# Nanobody recognition of a mycobacterial PE domain-containing protein

A tryptophan on a β-strand is the landmark of this site on a PE domain-containing protein from Mycobacterium. Around it lie further strands, a short helical stretch and threonine-rich loops. The binder is a 122-residue nanobody, and both chains are numbered sequentially, without an antibody numbering scheme.

Target sequence: MSAGPIVIANGISLTPAPGWTLTNRGPNWVTLYNADSTARIQVEVKPAGGADILAELQADINRLTSTPTTGLTNVTNLTGPSVKARHGANFQQQASIDYTADISTQQGTIPVLGVFDELLNTSTLLSAFIDYREDGEASTHSADSGGMMINSML

Starting nanobody: QVQLQESGGGSVQPGGSLTLSCAASGYTFDDYGSGWFRQAPGKENEGVAAIDNLGLYVTYADSVKGRFTISRDNAKDTVYLRMNSLKPEDTAIYYCASWEEGFDYNEDDFYWGQGTQVTVSS

Predicted starting complex, target first:
């Protein structure tokens, strides 16, 4: 059963991919997991500090990874950032960086594969920061789910 | 009224074990991350262990990995710290803490317990 759009903040909503559910939220952020909790998306909507989407993405990554309670360690292998134009009503630029990391679970440490994304409204400087990640054993996880949910925010 | 109440502290010989409990009330515990911090005399407060709101992800300080286990029971609104192979260096006041799992991490915004003493001495 798919859920309808989830309003995050500032008129921005996200439509869950099939099988994904909202598991936590705050005033300007949401967290969703896929059905077996092997993949997660977390999204924050906020004003950007400026018009440079790469600077914004890096600041948000630094803020996230400096919080040890997120469970991420050894965040490495960030590719060079990619920036692309988007033709959405809400956001007109997207910056992305692929990463690998380790996550500690109650059953032990496992590798994760993830993508950090920044979306930017180039007129208002509203931004969205997205952390999408999958357990490293999840070769059957679909990057399509992350893409679908990001596209629904545009 | 938010309350975090620690229990289970005490004195133990090196190599011994203790389990700390922290009972939460006054908020929706299942929406919050929880964890344990400790402060030894003359030292800064340090994070010991953390667990996310769903109990899926845990984090440990390097000094306690393999010896300490954090867990939570959302039906009882309680977070636990099982401490094995205790060393004199583990002597400290242990504080339970709880926080919203957003993107901003600021210990001044956490809910905090009053602390429980753990003493490891030969």

All structures and effects on binding here are computed estimates, and none has been measured. Each round mutates the best design so far, called the reference, and is compared with it.

## The CDR3 phenylalanine and the CDR2 edge

Round 1 tests F103W. Binder F103 lies against target W29, Q42, V43, E44, L64 and F129, and its backbone hydrogen-bonds to target R63. Carrying F103W, the binder is predicted to attach far less firmly, and the reference stands. The variant cannot be placed reliably on the target. A plausible reading is that the recess fits a phenyl ring closely and cannot take the larger indole.

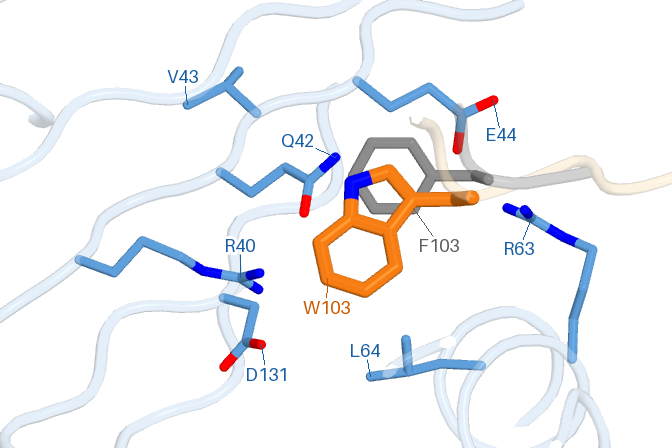
F103W beside target Q42, E44, R63 and L64, with the old side chain gray, the new one orange and target residues blue. The close-ups each come from a single predicted structure, whose polar contacts are dashed; the text follows the consensus of the predictions, so the two can differ.

Round 2 tests Y57T in CDR2, where the tyrosine rests against target Y33, I103 and T105. The predicted verdict is a greatly improved binder, which becomes the reference. Binder T57 keeps the contact with target I103 and hydrogen-bonds to the backbone of target T69. Elsewhere, binder N53 gains a hydrogen bond to the target T23 backbone, and binder E101 gains one to target N24. The smaller side chain may let the loops settle more closely.

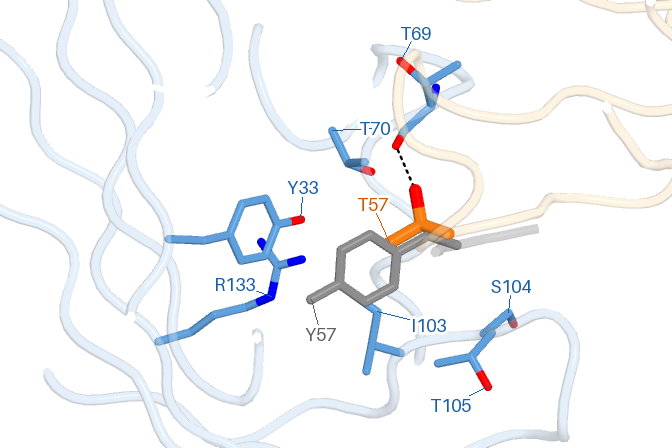
Y57T among target Y33, T69, I103 and T105.

Round 3 combines N53H/F103V, replacing the asparagine bonded to the target T23 backbone and the ring beside target L64 and F129. After these mutations, the binder is expected to bind much more loosely, and neither is kept. No dependable complex emerges. Valine probably underfills the recess and histidine may disturb the hydrogen bond, but their effects cannot be separated.

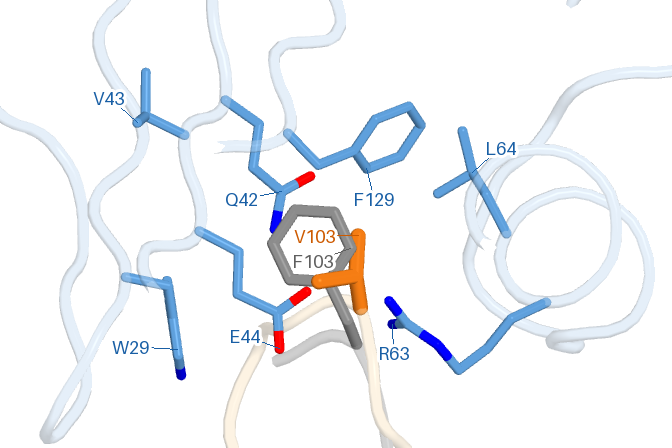
F103V with target W29, Q42, E44, L64 and F129.

## Contacts around target N24, W29 and T69

Round 4 introduces D31N/T57Y/W99F/E100D. Binder D31 bonds through its backbone to target N24, and binder T57 engages target T69 and I103. Binder W99 lies against target P68 and T69, while binder E100 only grazes target P27. With this set, the binder is expected to attach more firmly, and it becomes the reference.

Binder N31 keeps the backbone bond, Y57 regains its original contacts, and F99 still meets target T69. Binder D100 now lies against target W29 and hydrogen-bonds to it. Binder N53 loses its bond to target T23, and binder F103 no longer touches target W29. The shorter acid at position 100 may suit the indole, a hydrogen-bond donor, although no single mutation can be credited.

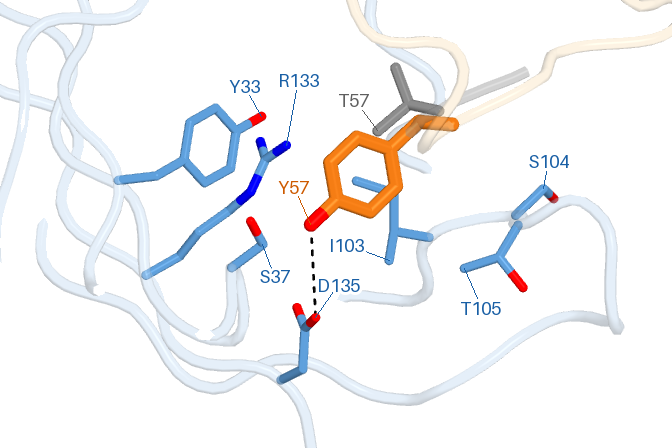
T57Y near target Y33, I103 and T105.

Round 5 tests Y57D/F103R. The tyrosine contacts target Y33, I103 and T105, and the phenylalanine occupies the recess by target L64 and F129. The computed verdict is a severely impaired binder, so the reference is unchanged. The binding mode becomes uncertain. Both mutations put charge against partly nonpolar surfaces, and arginine may also be repelled by target R63.

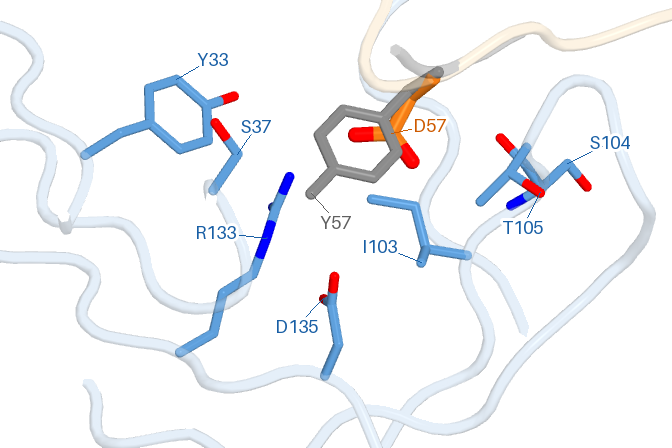
Y57D overlaid on the reference pose, with target Y33, I103, T105 and R133.

Round 6 pairs N31S/S34M in CDR1. Binder N31 bonds through its backbone to target N24, and binder S34 has no persistent target contact. After N31S/S34M, the binder is predicted to bind about as before, and the reference is retained. Binder S31 preserves the bond, M34 also makes no lasting contact, and binder Y105 gains a contact with target T69. The tolerance probably arises because neither side chain contributes much to the interface.

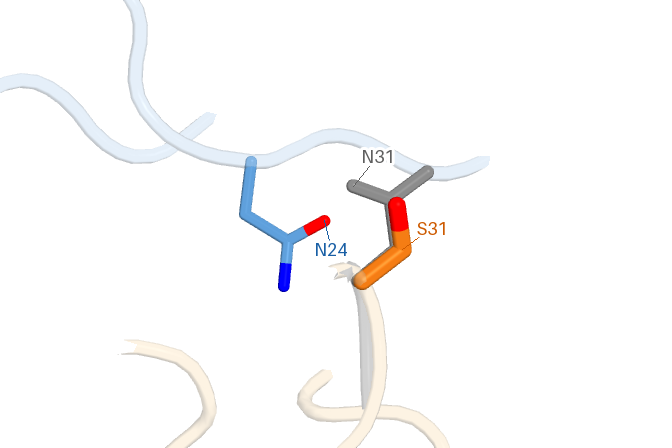
N31S next to target N24.

Round 7 tests L54Q/T59N. Binder L54 lies against target T23 and Y33, and binder T59 here hydrogen-bonds to the target G71 backbone. Carrying this pair, the binder is predicted to hold far less firmly, and both are dropped. Binder Q54 touches target T23 but not Y33, N59 bonds to the target P68 backbone instead, and binder A50 loses contact with target T69. Less nonpolar cover on target Y33, a shift along the loop, or both could be responsible.

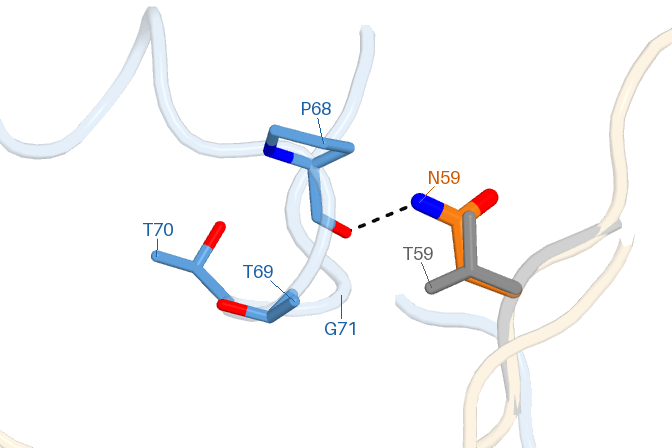
T59N beside the target loop of P68, T69, T70 and G71.

Round 8 tests E101L/D104W. Binder E101 hydrogen-bonds to target N24, lies against target W29 and bonds through its backbone to target Q42. Binder D104 forms a salt bridge with target R63, though it sits near the like-charged target E44. The predicted verdict is a much poorer binder, which is set aside. Its position on the target is unresolved. Losing the side-chain hydrogen bond and the salt bridge presumably outweighs any relief of charge repulsion.

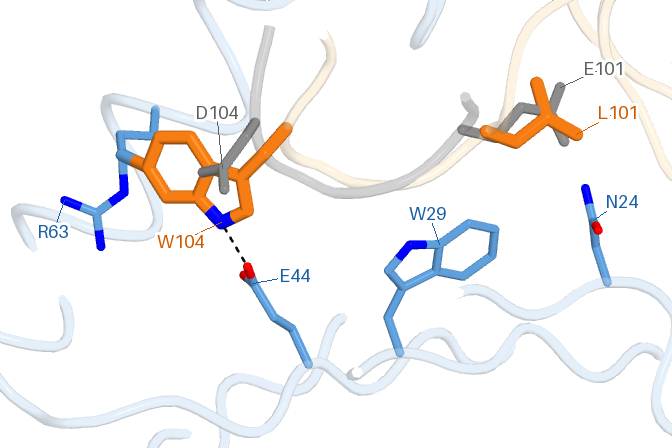
E101L/D104W with target N24, W29, E44 and R63.

Round 9 tests Y57T/F99Y. Binder Y57 rests against target Y33, I103 and T105, and binder F99 against target T69. After Y57T/F99Y, the binder is predicted to bind more tightly, and it becomes the reference. Binder T57 contacts target G71 and I103, while Y99 stays against target T69. Binder N53 recovers its bond to the target T23 backbone and also touches target N24. That bond accompanies threonine at position 57 in round 2 as well, suggesting that threonine helps seat CDR2. The contribution of the new tyrosine hydroxyl is unknown.

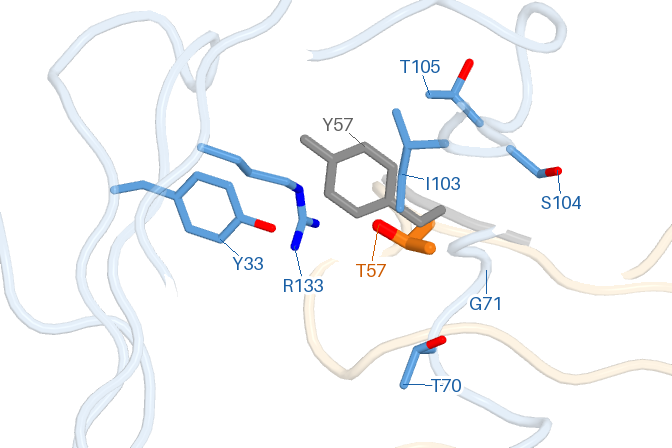
Y57T with target Y33, G71, I103 and T105.

## The rim of the site and the CDR3 tip

Round 10 introduces I51S/N53T/T59Q/Y105H. Binder I51 touches target Q106, binder N53 and T59 bond to the backbones of target T23 and G71 respectively, and binder Y105 covers target T67 and P68. With these mutations, attachment is expected to be far weaker, and the reference stands. No trustworthy placement is found. Shrinking the nonpolar contacts while changing the reach of the hydrogen-bonding groups may loosen the rim in several places.

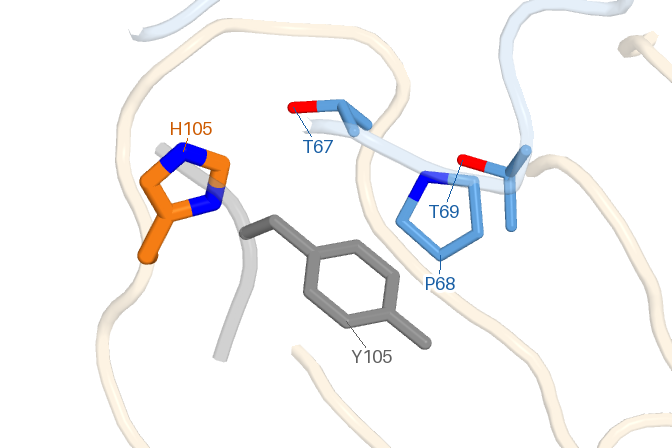
Y105H overlaid on the reference pose, beside target T67, P68 and T69.

Round 11 tests Y99I/E101K. Binder Y99 meets target T69, and binder E101 engages target N24, W29 and Q42. The computed verdict is a badly impaired binder, and it is discarded. The model settles on no clear complex. Isoleucine lacks the flat face shared by tryptophan, phenylalanine and tyrosine, and lysine cannot accept hydrogen bonds as glutamate does. Either difference could matter.

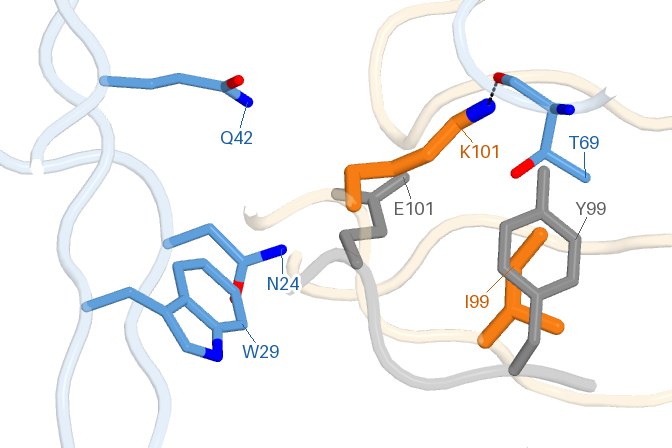
Y99I/E101K with target N24, W29, Q42 and T69.

Round 12 introduces L54N/Y99Q/G102M/F103D. Binder L54 contacts target T23 and Y33, and binder Y99 contacts target T69. Binder G102 just brushes target W29 and Q42, next to binder F103 in its recess. After these mutations, the modelled binding is far looser, and none is kept. The pose is poorly defined. Among several possible causes, aspartate would bring negative charge close to target E44, and methionine could crowd the CDR3 tip.

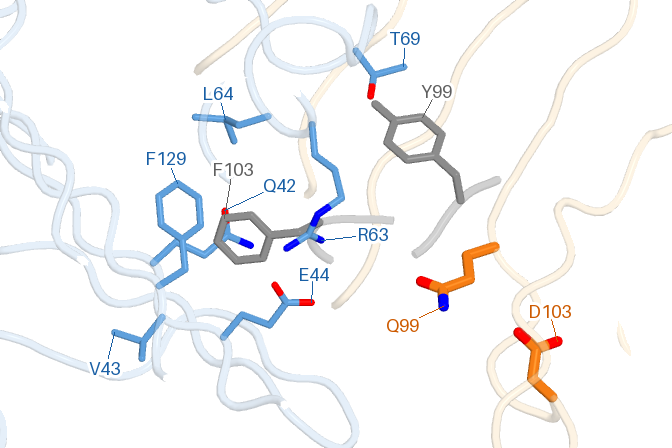
Y99Q/F103D overlaid on the reference pose, with target Q42, E44, L64, T69 and F129.

## Around target Y33, N24 and Q106

Round 13 tests D52E, at a binder residue that hardly reaches target Y33. Carrying D52E, the binder is predicted to attach with about equal firmness, so the reference remains. The longer E52 hydrogen-bonds to target Y33, but binder T57 loses contact with target G71 and binder V58 with target Q106. These losses may offset the new bond.

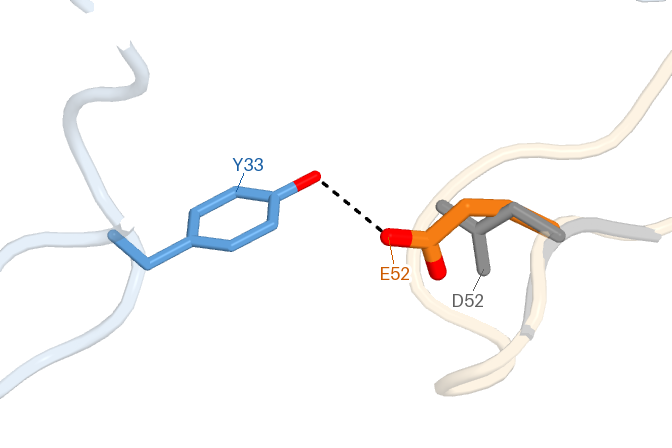
D52E next to target Y33.

Round 14 tests N31S alone, at the binder residue whose backbone bonds to target N24. The predicted verdict is a roughly equivalent binder, and the reference keeps its asparagine. Binder S31 retains the bond, while binder T57 loses contact with target G71. Aspartate, asparagine and serine all support this bond, as might be expected of a main-chain interaction.

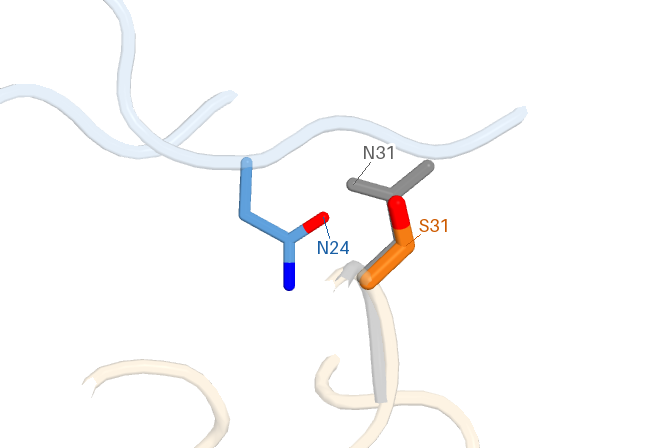
N31S beside target N24.

Round 15 introduces G55R/L56Y/V58G/T59M. The binder G55 backbone bonds to target Q106, and binder L56 touches target Y33. Binder V58 pairs backbone to backbone with target S104 and lies along target S104, T105 and Q106, while binder T59 bonds to the target G71 backbone. After these mutations, the binder is predicted to bind much more loosely, and the set is dropped. No reliable arrangement results. Added bulk at positions 55 and 56, a flexible glycine in the paired strand and the lost hydroxyl could each unsettle CDR2.

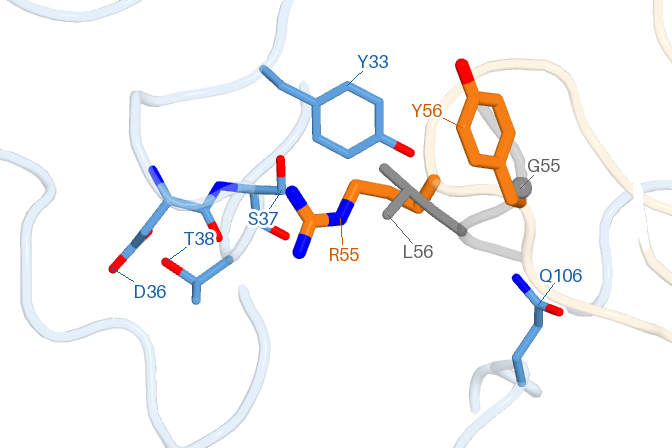
G55R/L56Y overlaid on the reference pose, with target Y33, S37 and Q106.

## The faces around target W29 and I103

Round 16 introduces L56M/Y99D/E101A/F103Y. Binder L56 and Y99 touch target Y33 and T69 respectively, binder E101 engages target N24, W29 and Q42, and binder F103 fills the recess. With this set, the binder is expected to attach far less firmly, and the reference holds. The complex cannot be modelled with confidence. The losses at positions 99 and 101 may be enough to explain this, so the round does not show whether the recess tolerates tyrosine.

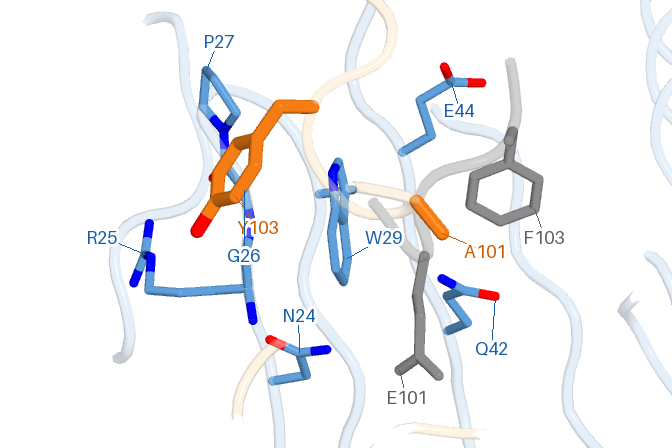
E101A/F103Y overlaid on the reference pose, with target N24, W29, Q42 and E44.

Round 17 tests T57M/D100V. Binder T57 contacts target G71 and I103, and binder D100 lies against target W29 and hydrogen-bonds to it. The computed verdict is a greatly impaired binder, which is not adopted. Binder M57 keeps only target I103, and V100 scarcely meets target W29. Binder N53 loses contact with target N24, binder E101 loses its backbone bond to target Q42, and binder D104 is no longer close to target E44. The spread of changes suggests that both loops shift when these short polar side chains are replaced.

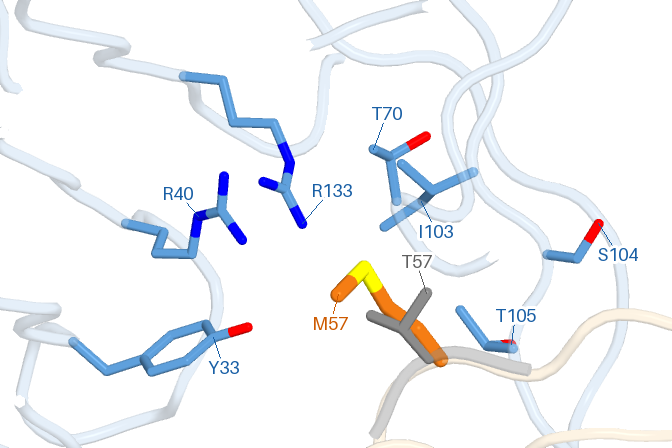
T57M near target Y33, T70, I103 and T105.

## The interface as a whole

The best design is the round 9 reference, which differs from the start by D31N/Y57T/W99Y/E100D. It is predicted to bind far better than the starting nanobody, and its interface is modelled with confidence.

Final nanobody: QVQLQESGGGSVQPGGSLTLSCAASGYTFDNYGSGWFRQAPGKENEGVAAIDNLGLTVTYADSVKGRFTISRDNAKDTVYLRMNSLKPEDTAIYYCASYDEGFDYNEDDFYWGQGTQVTVSS

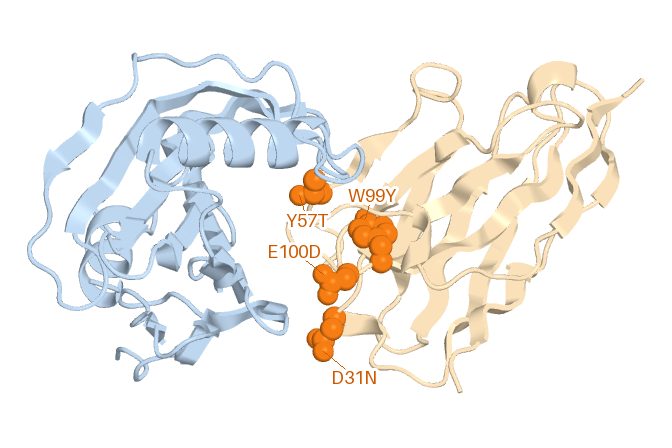
The whole final complex, with the target pale blue, the binder pale orange and side chains that differ from the start as orange spheres.

In CDR3, the predictions favor phenylalanine at position 103, in the recess formed by target Q42, V43, E44, L64 and F129. Around it they favor acidic side chains: D100 for target W29, E101 for target N24 and D104 for target R63. An aromatic ring at position 99 suits target T69, and binder Y105 covers target T67 and P68.

In CDR2, they favor a small threonine at position 57 beside target I103, with leucines at 54 and 56 against target Y33. Binder N53 and T59 supply hydrogen bonds to the target backbone, while binder G55 and V58 hold target Q106 and S104 through their main chains. Position 31 accepts several small polar residues, and position 52 accepts either acid.

The clearest change to avoid is tryptophan at position 103. The predictions also disfavor other replacements of that phenylalanine, loss of the CDR3 acids, nonaromatic residues at 99, polar residues at 54 and extensive rebuilding of CDR2. Those changes appear only in combination with others, so their individual costs remain uncertain.